# Side-chain swaps in a minibinder against a death-on-curing family toxin

The target is a type II toxin-antitoxin system death-on-curing family toxin from a Candidatus Aenigmatarchaeota archaeon.

Target sequence: MKIEYPSVDDIINANKKAVELLRATKAEKHEILAPKYKIEEIIEKAKGCEGSIKKKAAFLLVEINRKHLFASANKRTSFLVSADFLLANEGKIPLKRKEDVKFLIEIREGKRDLEEVIRWLDG

Starting 64-residue minibinder: MELELSEEEEFEAMVMFFEKVNDDVKKELERNGSVDPSTRFRLFEEAVDRVRRELEELLRRRRR

Predicted complex (target, then binder):
């Protein structure tokens, strides 16, 4: 099985897109705060993680959501990267609505475990 | 009169972005059987531009 993983540049570009998407409404900057090796570690851990595509997607989402890799848009970036991973490897994106943003906030607050995130990405 | 989007509205913009990308990827898969990385990148850039322009239009209408 050949799984398509994001590169460091893919994750950085996802943050750029997350900032650009809301440029009309927010004064945010695309700025990397973490050293690149921290982003590399997240990718390598996803590769080493045994389990389903959904589990790997959930891992990427949680790690990017919580690690404060960027000056802005860390929640948005986490969703973009995980959704793109699912698109690349399963051919579909999670069906979410605006109200589902509360779940992303709860992940940041440490209120959700990985299995909950897997189910959230499945539905 | 500068209205900020709520967190829910910000997330909705991201969902709209992915819906546009998903539709375009499905079309490419139907045509070519696969979507290479450069095509996926282009579809993402186009979707970002489209959603950003829609938000700019919305904000212009709110500012009156």

The site is largely helical, with nonpolar target residues (Leu21, Phe79, Leu80, Leu87) alongside charged ones (Lys17, Asp84, Lys98). The binder lays two helices against it. All structures and binding changes here are computed predictions, not measurements.

## 1. N22V, R40L and E45D

Binder Asn22, in the first helix, grazes target Lys92 and Ile93. In the second helix, Arg40 and Glu45 form salt bridges with target Asp84 and Lys17, respectively. The predicted call for these swaps is sharply reduced binding.

The mutant cannot be placed reliably. Leucine lacks arginine's charge and aspartate has less reach than glutamate, so both bridges may suffer, although no single swap can be blamed.

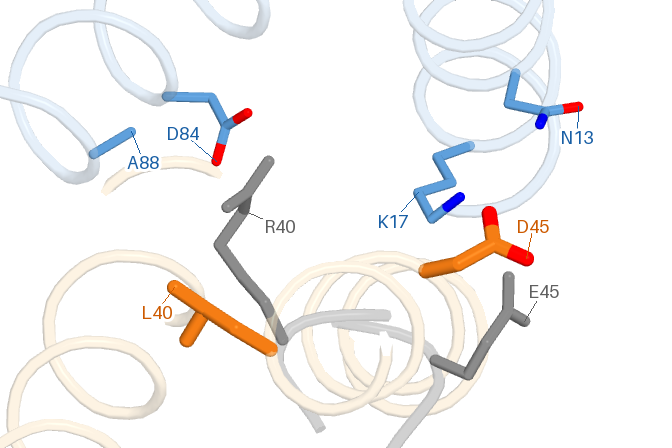
R40L and E45D overlaid on the earlier pose, with old side chains gray, new ones orange, and target Asn13, Lys17, Asp84 and Ala88 blue. Each close-up shows one of several predicted models, with close polar atoms joined by dashes; the discussion ignores those that don't recur across predictions.

## 2. E12P

Binder Glu12, in the first helix, rests against target Lys98. Applied to the running best, E12P is predicted to disfavor binding.

No dependable pose emerges. Proline cannot donate a backbone hydrogen bond and probably distorts the helix.

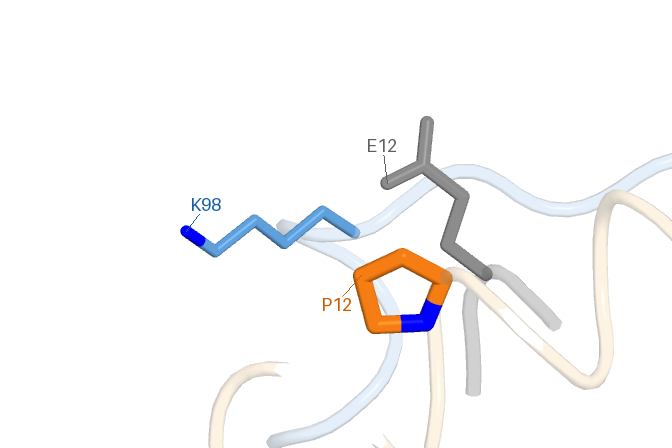
E12P beside target Lys98.

## 3. E8D, R40Y and L55R

Binder Glu8, early in the first helix, touches target Glu99. In the second helix, Arg40 pairs with target Asp84, and Leu55 brushes target Leu21 and Leu22. If these swaps are introduced, binding is expected to weaken greatly.

The mutant's placement is uncertain. Losing the salt bridge and bringing a charge near two leucines are both plausible costs.

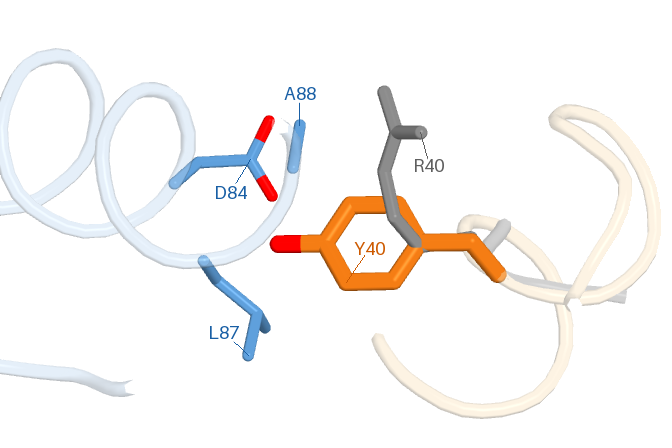
R40Y overlaid on the earlier pose, with target Asp84, Leu87 and Ala88.

## 4. P37K

Binder Pro37, in the second helix, makes no lasting contact with the target. The computed call for P37K is that binding is up.

Lys37 forms a salt bridge with target Asp10, which binder Phe41 now also touches. The charge pair likely helps, and removing proline may steady the helix. This mutant becomes the running best.

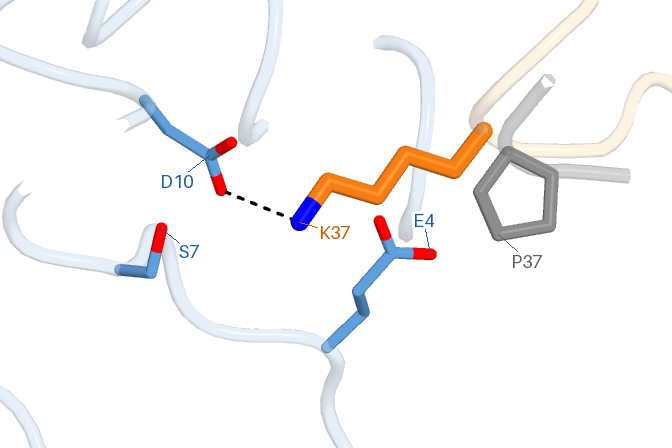
P37K with target Glu4, Ser7 and Asp10.

## 5. F11L, M14D and R40M

In the first helix, binder Phe11 nestles among target Phe79, Val101, Leu104 and the stretch around Arg97, while binder Met14 meets target Leu21, Arg76, Phe79 and Leu80. Binder Arg40 now bridges target Glu4 and Asp84. In silico, the mutant's affinity declines steeply relative to the running best.

No trustworthy pose results. Shrinking a well-enclosed side chain, placing a charge against nonpolar residues and removing salt bridges could each contribute.

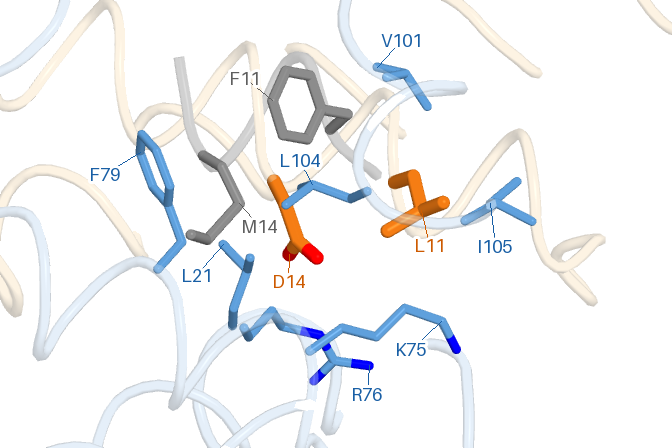
F11L and M14D with target Leu21, Arg76, Phe79, Val101 and Leu104.

## 6. L5F

Binder Leu5, in the opening loop, lies against target Thr25. Predicted binding after L5F is, tentatively, unchanged.

Phe5 keeps that contact, and binder Glu7 gains one with target Ile105. This peripheral position apparently accepts either nonpolar side chain. The swap is not kept.

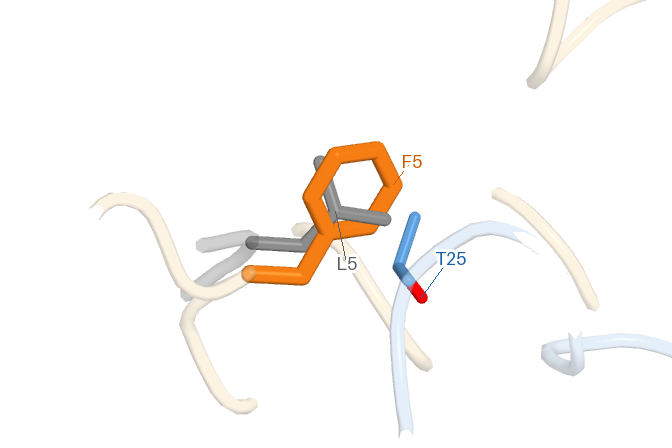
L5F beside target Thr25.

## 7. V51F

Binder Val51, in the second helix, contacts target Leu21. For V51F, the prediction is reduced binding.

Phe51 still meets that leucine, and binder Glu10 gains a salt bridge with target Arg76. However, binder Met14 loses target Leu21 and binder Phe44 loses target Leu87, suggesting that the bulky ring disturbs packing elsewhere.

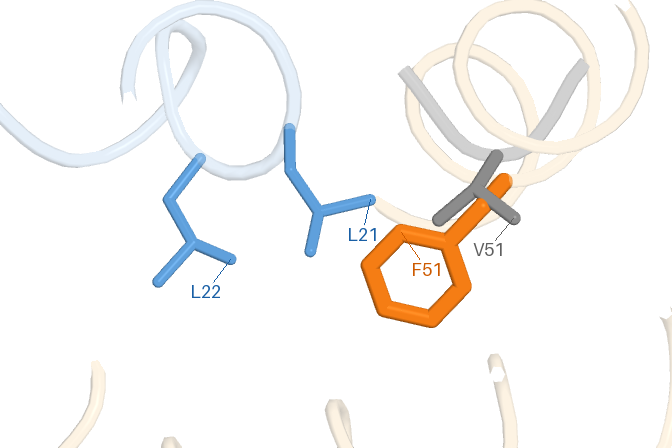
V51F with target Leu21 and Leu22.

## 8. E12T

In the running best, binder Glu12 forms a salt bridge with target Lys98. Applied to this design, E12T is modelled as binding-neutral.

Thr12 scarcely reaches the lysine, and binder Phe41 trades target Asp10 for Lys17. The lost bridge seems dispensable, but the swap is not carried forward.

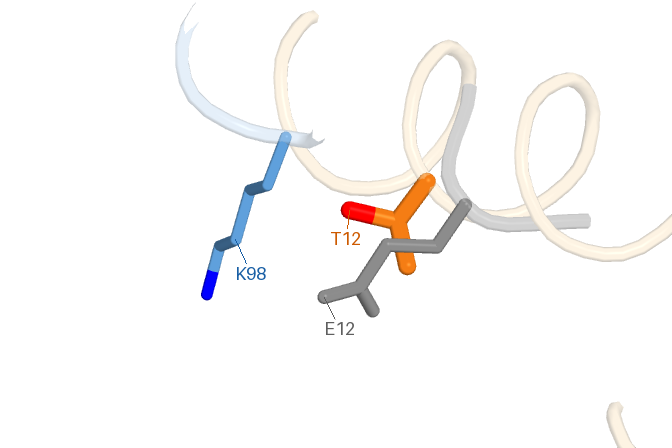
E12T beside target Lys98.

## 9. F11V, K37H and R40N

Binder Phe11 fills the pocket beside target Phe79, while binder Lys37 and Arg40 engage the target's acidic Asp10, Glu4 and Asp84. With all three swapped, binding is expected to become far weaker.

The complex has no reliable pose. Valine probably underfills the pocket, and the shorter, largely neutral histidine and asparagine are poor salt-bridge partners, though these effects cannot be separated.

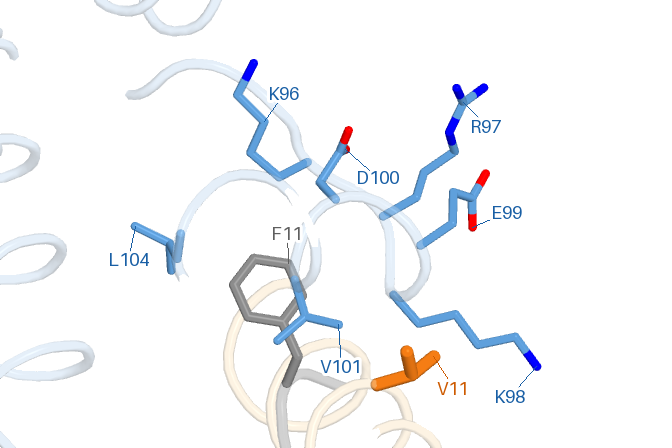
F11V overlaid on the earlier pose, with target Lys96 through Val101 and Leu104.

## 10. F18L

Binder Phe18, in the first helix, sits on target Phe79, Leu80, Ala83 and Ile93. The call for F18L is that predicted binding is up substantially.

Leu18 keeps only target Phe79 and Ala83, but binder Phe11 gains target Trp120, and binder Glu8 gains target Lys98 and Glu99. A smaller nonpolar side chain may let the helix seat better. F18L joins P37K in the running best.

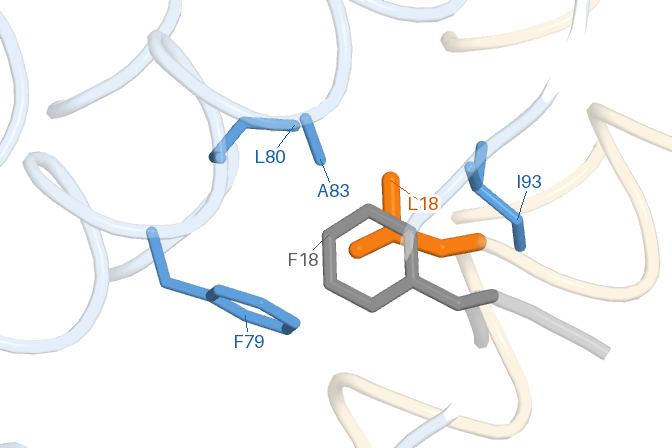
F18L with target Phe79, Leu80, Ala83 and Ile93.

## 11. E8F

Binder Glu8 touches target Lys98 and lies close to the like-charged target Glu99. The E8F mutant's computed affinity falls below that of the running best.

Phe8 contacts target Val101 instead, and binder Phe11 loses target Arg97 and Lys98. That disturbance may outweigh any relief of charge repulsion.

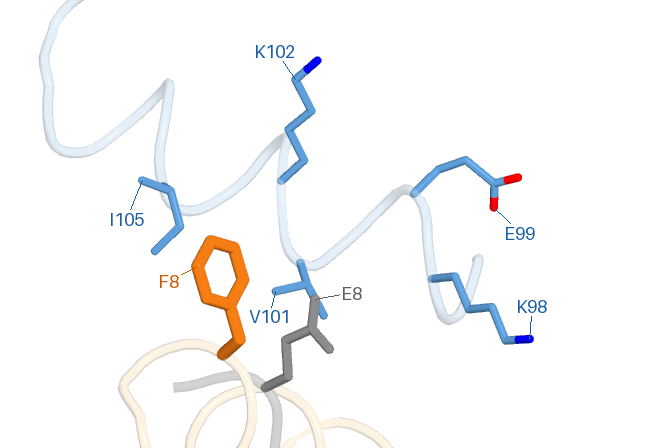
E8F with target Lys98, Glu99 and Val101.

## 12. V15I

Binder Val15, in the first helix, leans on target Lys96. Modelled binding after V15I appears unchanged.

Ile15 additionally reaches target Arg97, but one extra carbon against a loop seems to add little. Valine stays.

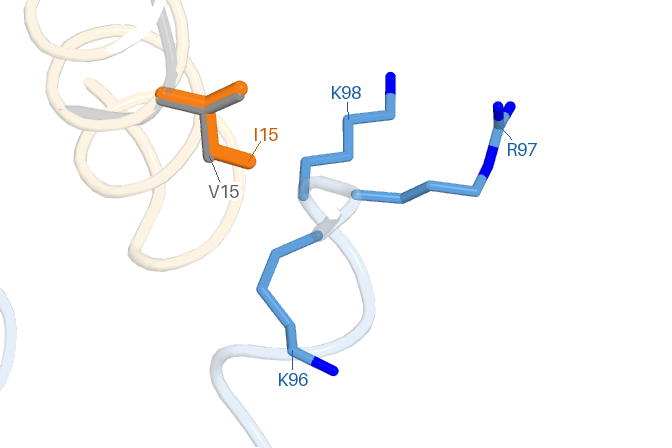
V15I with target Lys96, Arg97 and Lys98.

## 13. F41M

Binder Phe41, in the second helix, lies against target Asp10. The predicted call is that F41M reduces binding.

Met41 only skims target Lys17 and Asp84. In this background, the flexible chain may cover the surface less well than the ring.

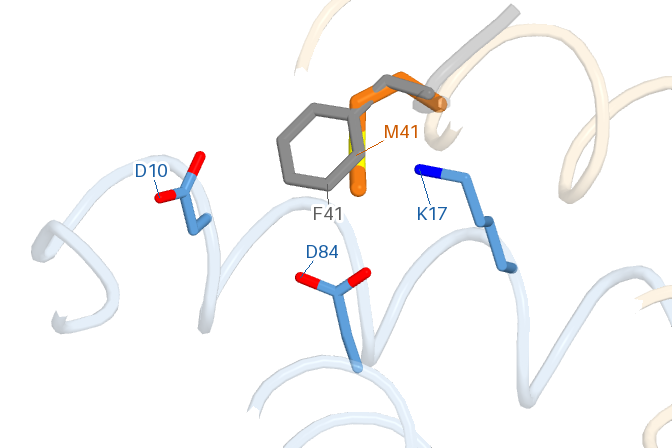
F41M with target Asp10, Lys17 and Asp84.

## 14. K26H, F41M and V48F

Binder Lys26, late in the first helix, has no consistent target partner. In the second helix, Phe41 touches target Asp10, and Val48 touches target Lys17 and Glu20. Applied to the running best, the three swaps favor predicted binding.

His26 hydrogen-bonds to the backbone of target Gly91, Phe48 extends its contacts to target Leu21, and Met41 makes only glancing contact. Binder Glu7 also gains a salt bridge with target Lys75. Because F41M alone is unfavorable, the gain probably involves one or both of its companions. All three enter the running best.

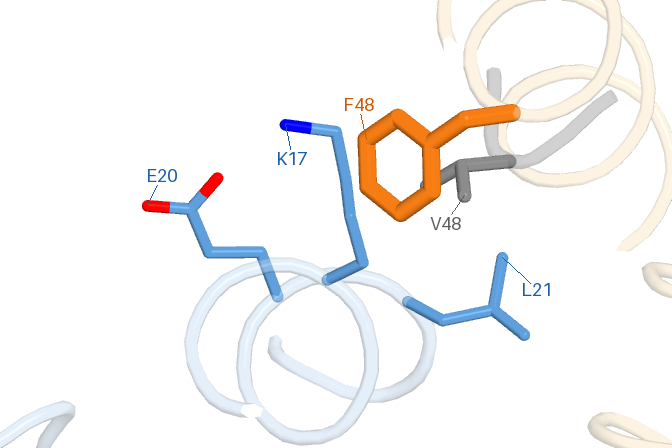
V48F with target Lys17, Glu20 and Leu21.

## 15. F48I

Binder Phe48 spans target Lys17, Glu20 and Leu21. If F48I is introduced, binding is expected to weaken.

Ile48 keeps those partners, but the pose shifts: binder Glu7 loses target Lys75, and binder Glu8 loses target Lys98 and Glu99. The broad ring may hold the binder's orientation better than a branched side chain.

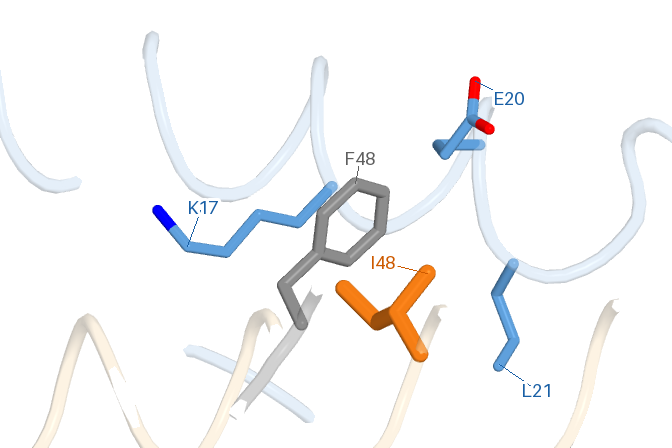
F48I with target Lys17, Glu20 and Leu21.

## 16. E12D

Binder Glu12 still rests against target Lys98. The computed call for E12D is that binding is flat.

Asp12 retains the contact, and binder Met14 gains target Leu22. As with threonine, a shorter polar side chain seems tolerated where proline is not. The swap is not adopted.

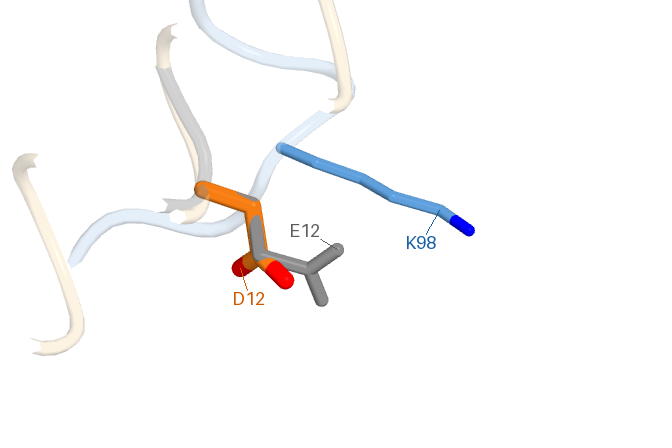
E12D beside target Lys98.

## The final design and the target's preferences

The overall best carries F18L, K26H, P37K, F41M and V48F. It has a confidently modelled interface and is predicted to bind far better than the starting design.

Final sequence: MELELSEEEEFEAMVMFLEKVNDDVHKELERNGSVDKSTRMRLFEEAFDRVRRELEELLRRRRR

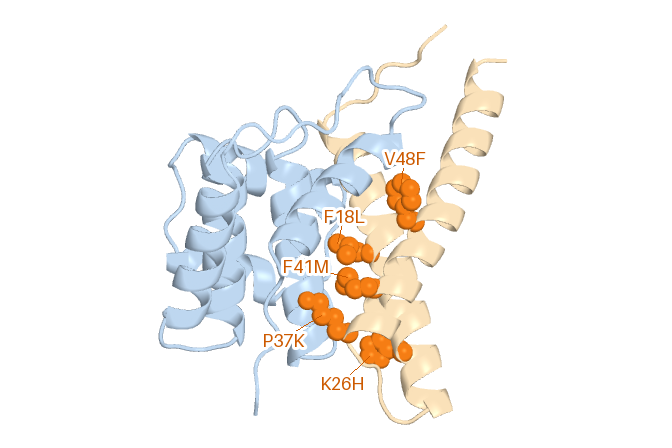
The final complex, with the target pale blue, the binder pale orange and side chains that differ from the start as orange spheres.

Along the binder's first helix, the predictions favor a nonpolar face of well-matched size. Phe11 occupies the pocket formed by target Phe79, Val101, Leu104 and Trp120, and binder Met14 covers target Leu21 and Leu80. Binder position 18 does much better with leucine than with phenylalanine.

Along the second helix, they favor complementary charges: binder Lys37 facing target Asp10, binder Arg40 facing target Glu4 and Asp84, and binder Glu45 facing target Lys17. Near target Leu21, a ring suits binder position 48, while compact valine suits position 51. Support for binder Phe11, Met14, His26, Arg40 and Glu45 is less direct, resting on contacts and combined swaps.

The predictions disfavor proline at binder position 12, phenylalanine at 8 or 51, isoleucine at 48, F41M on its own, and every tested combination that removes Arg40.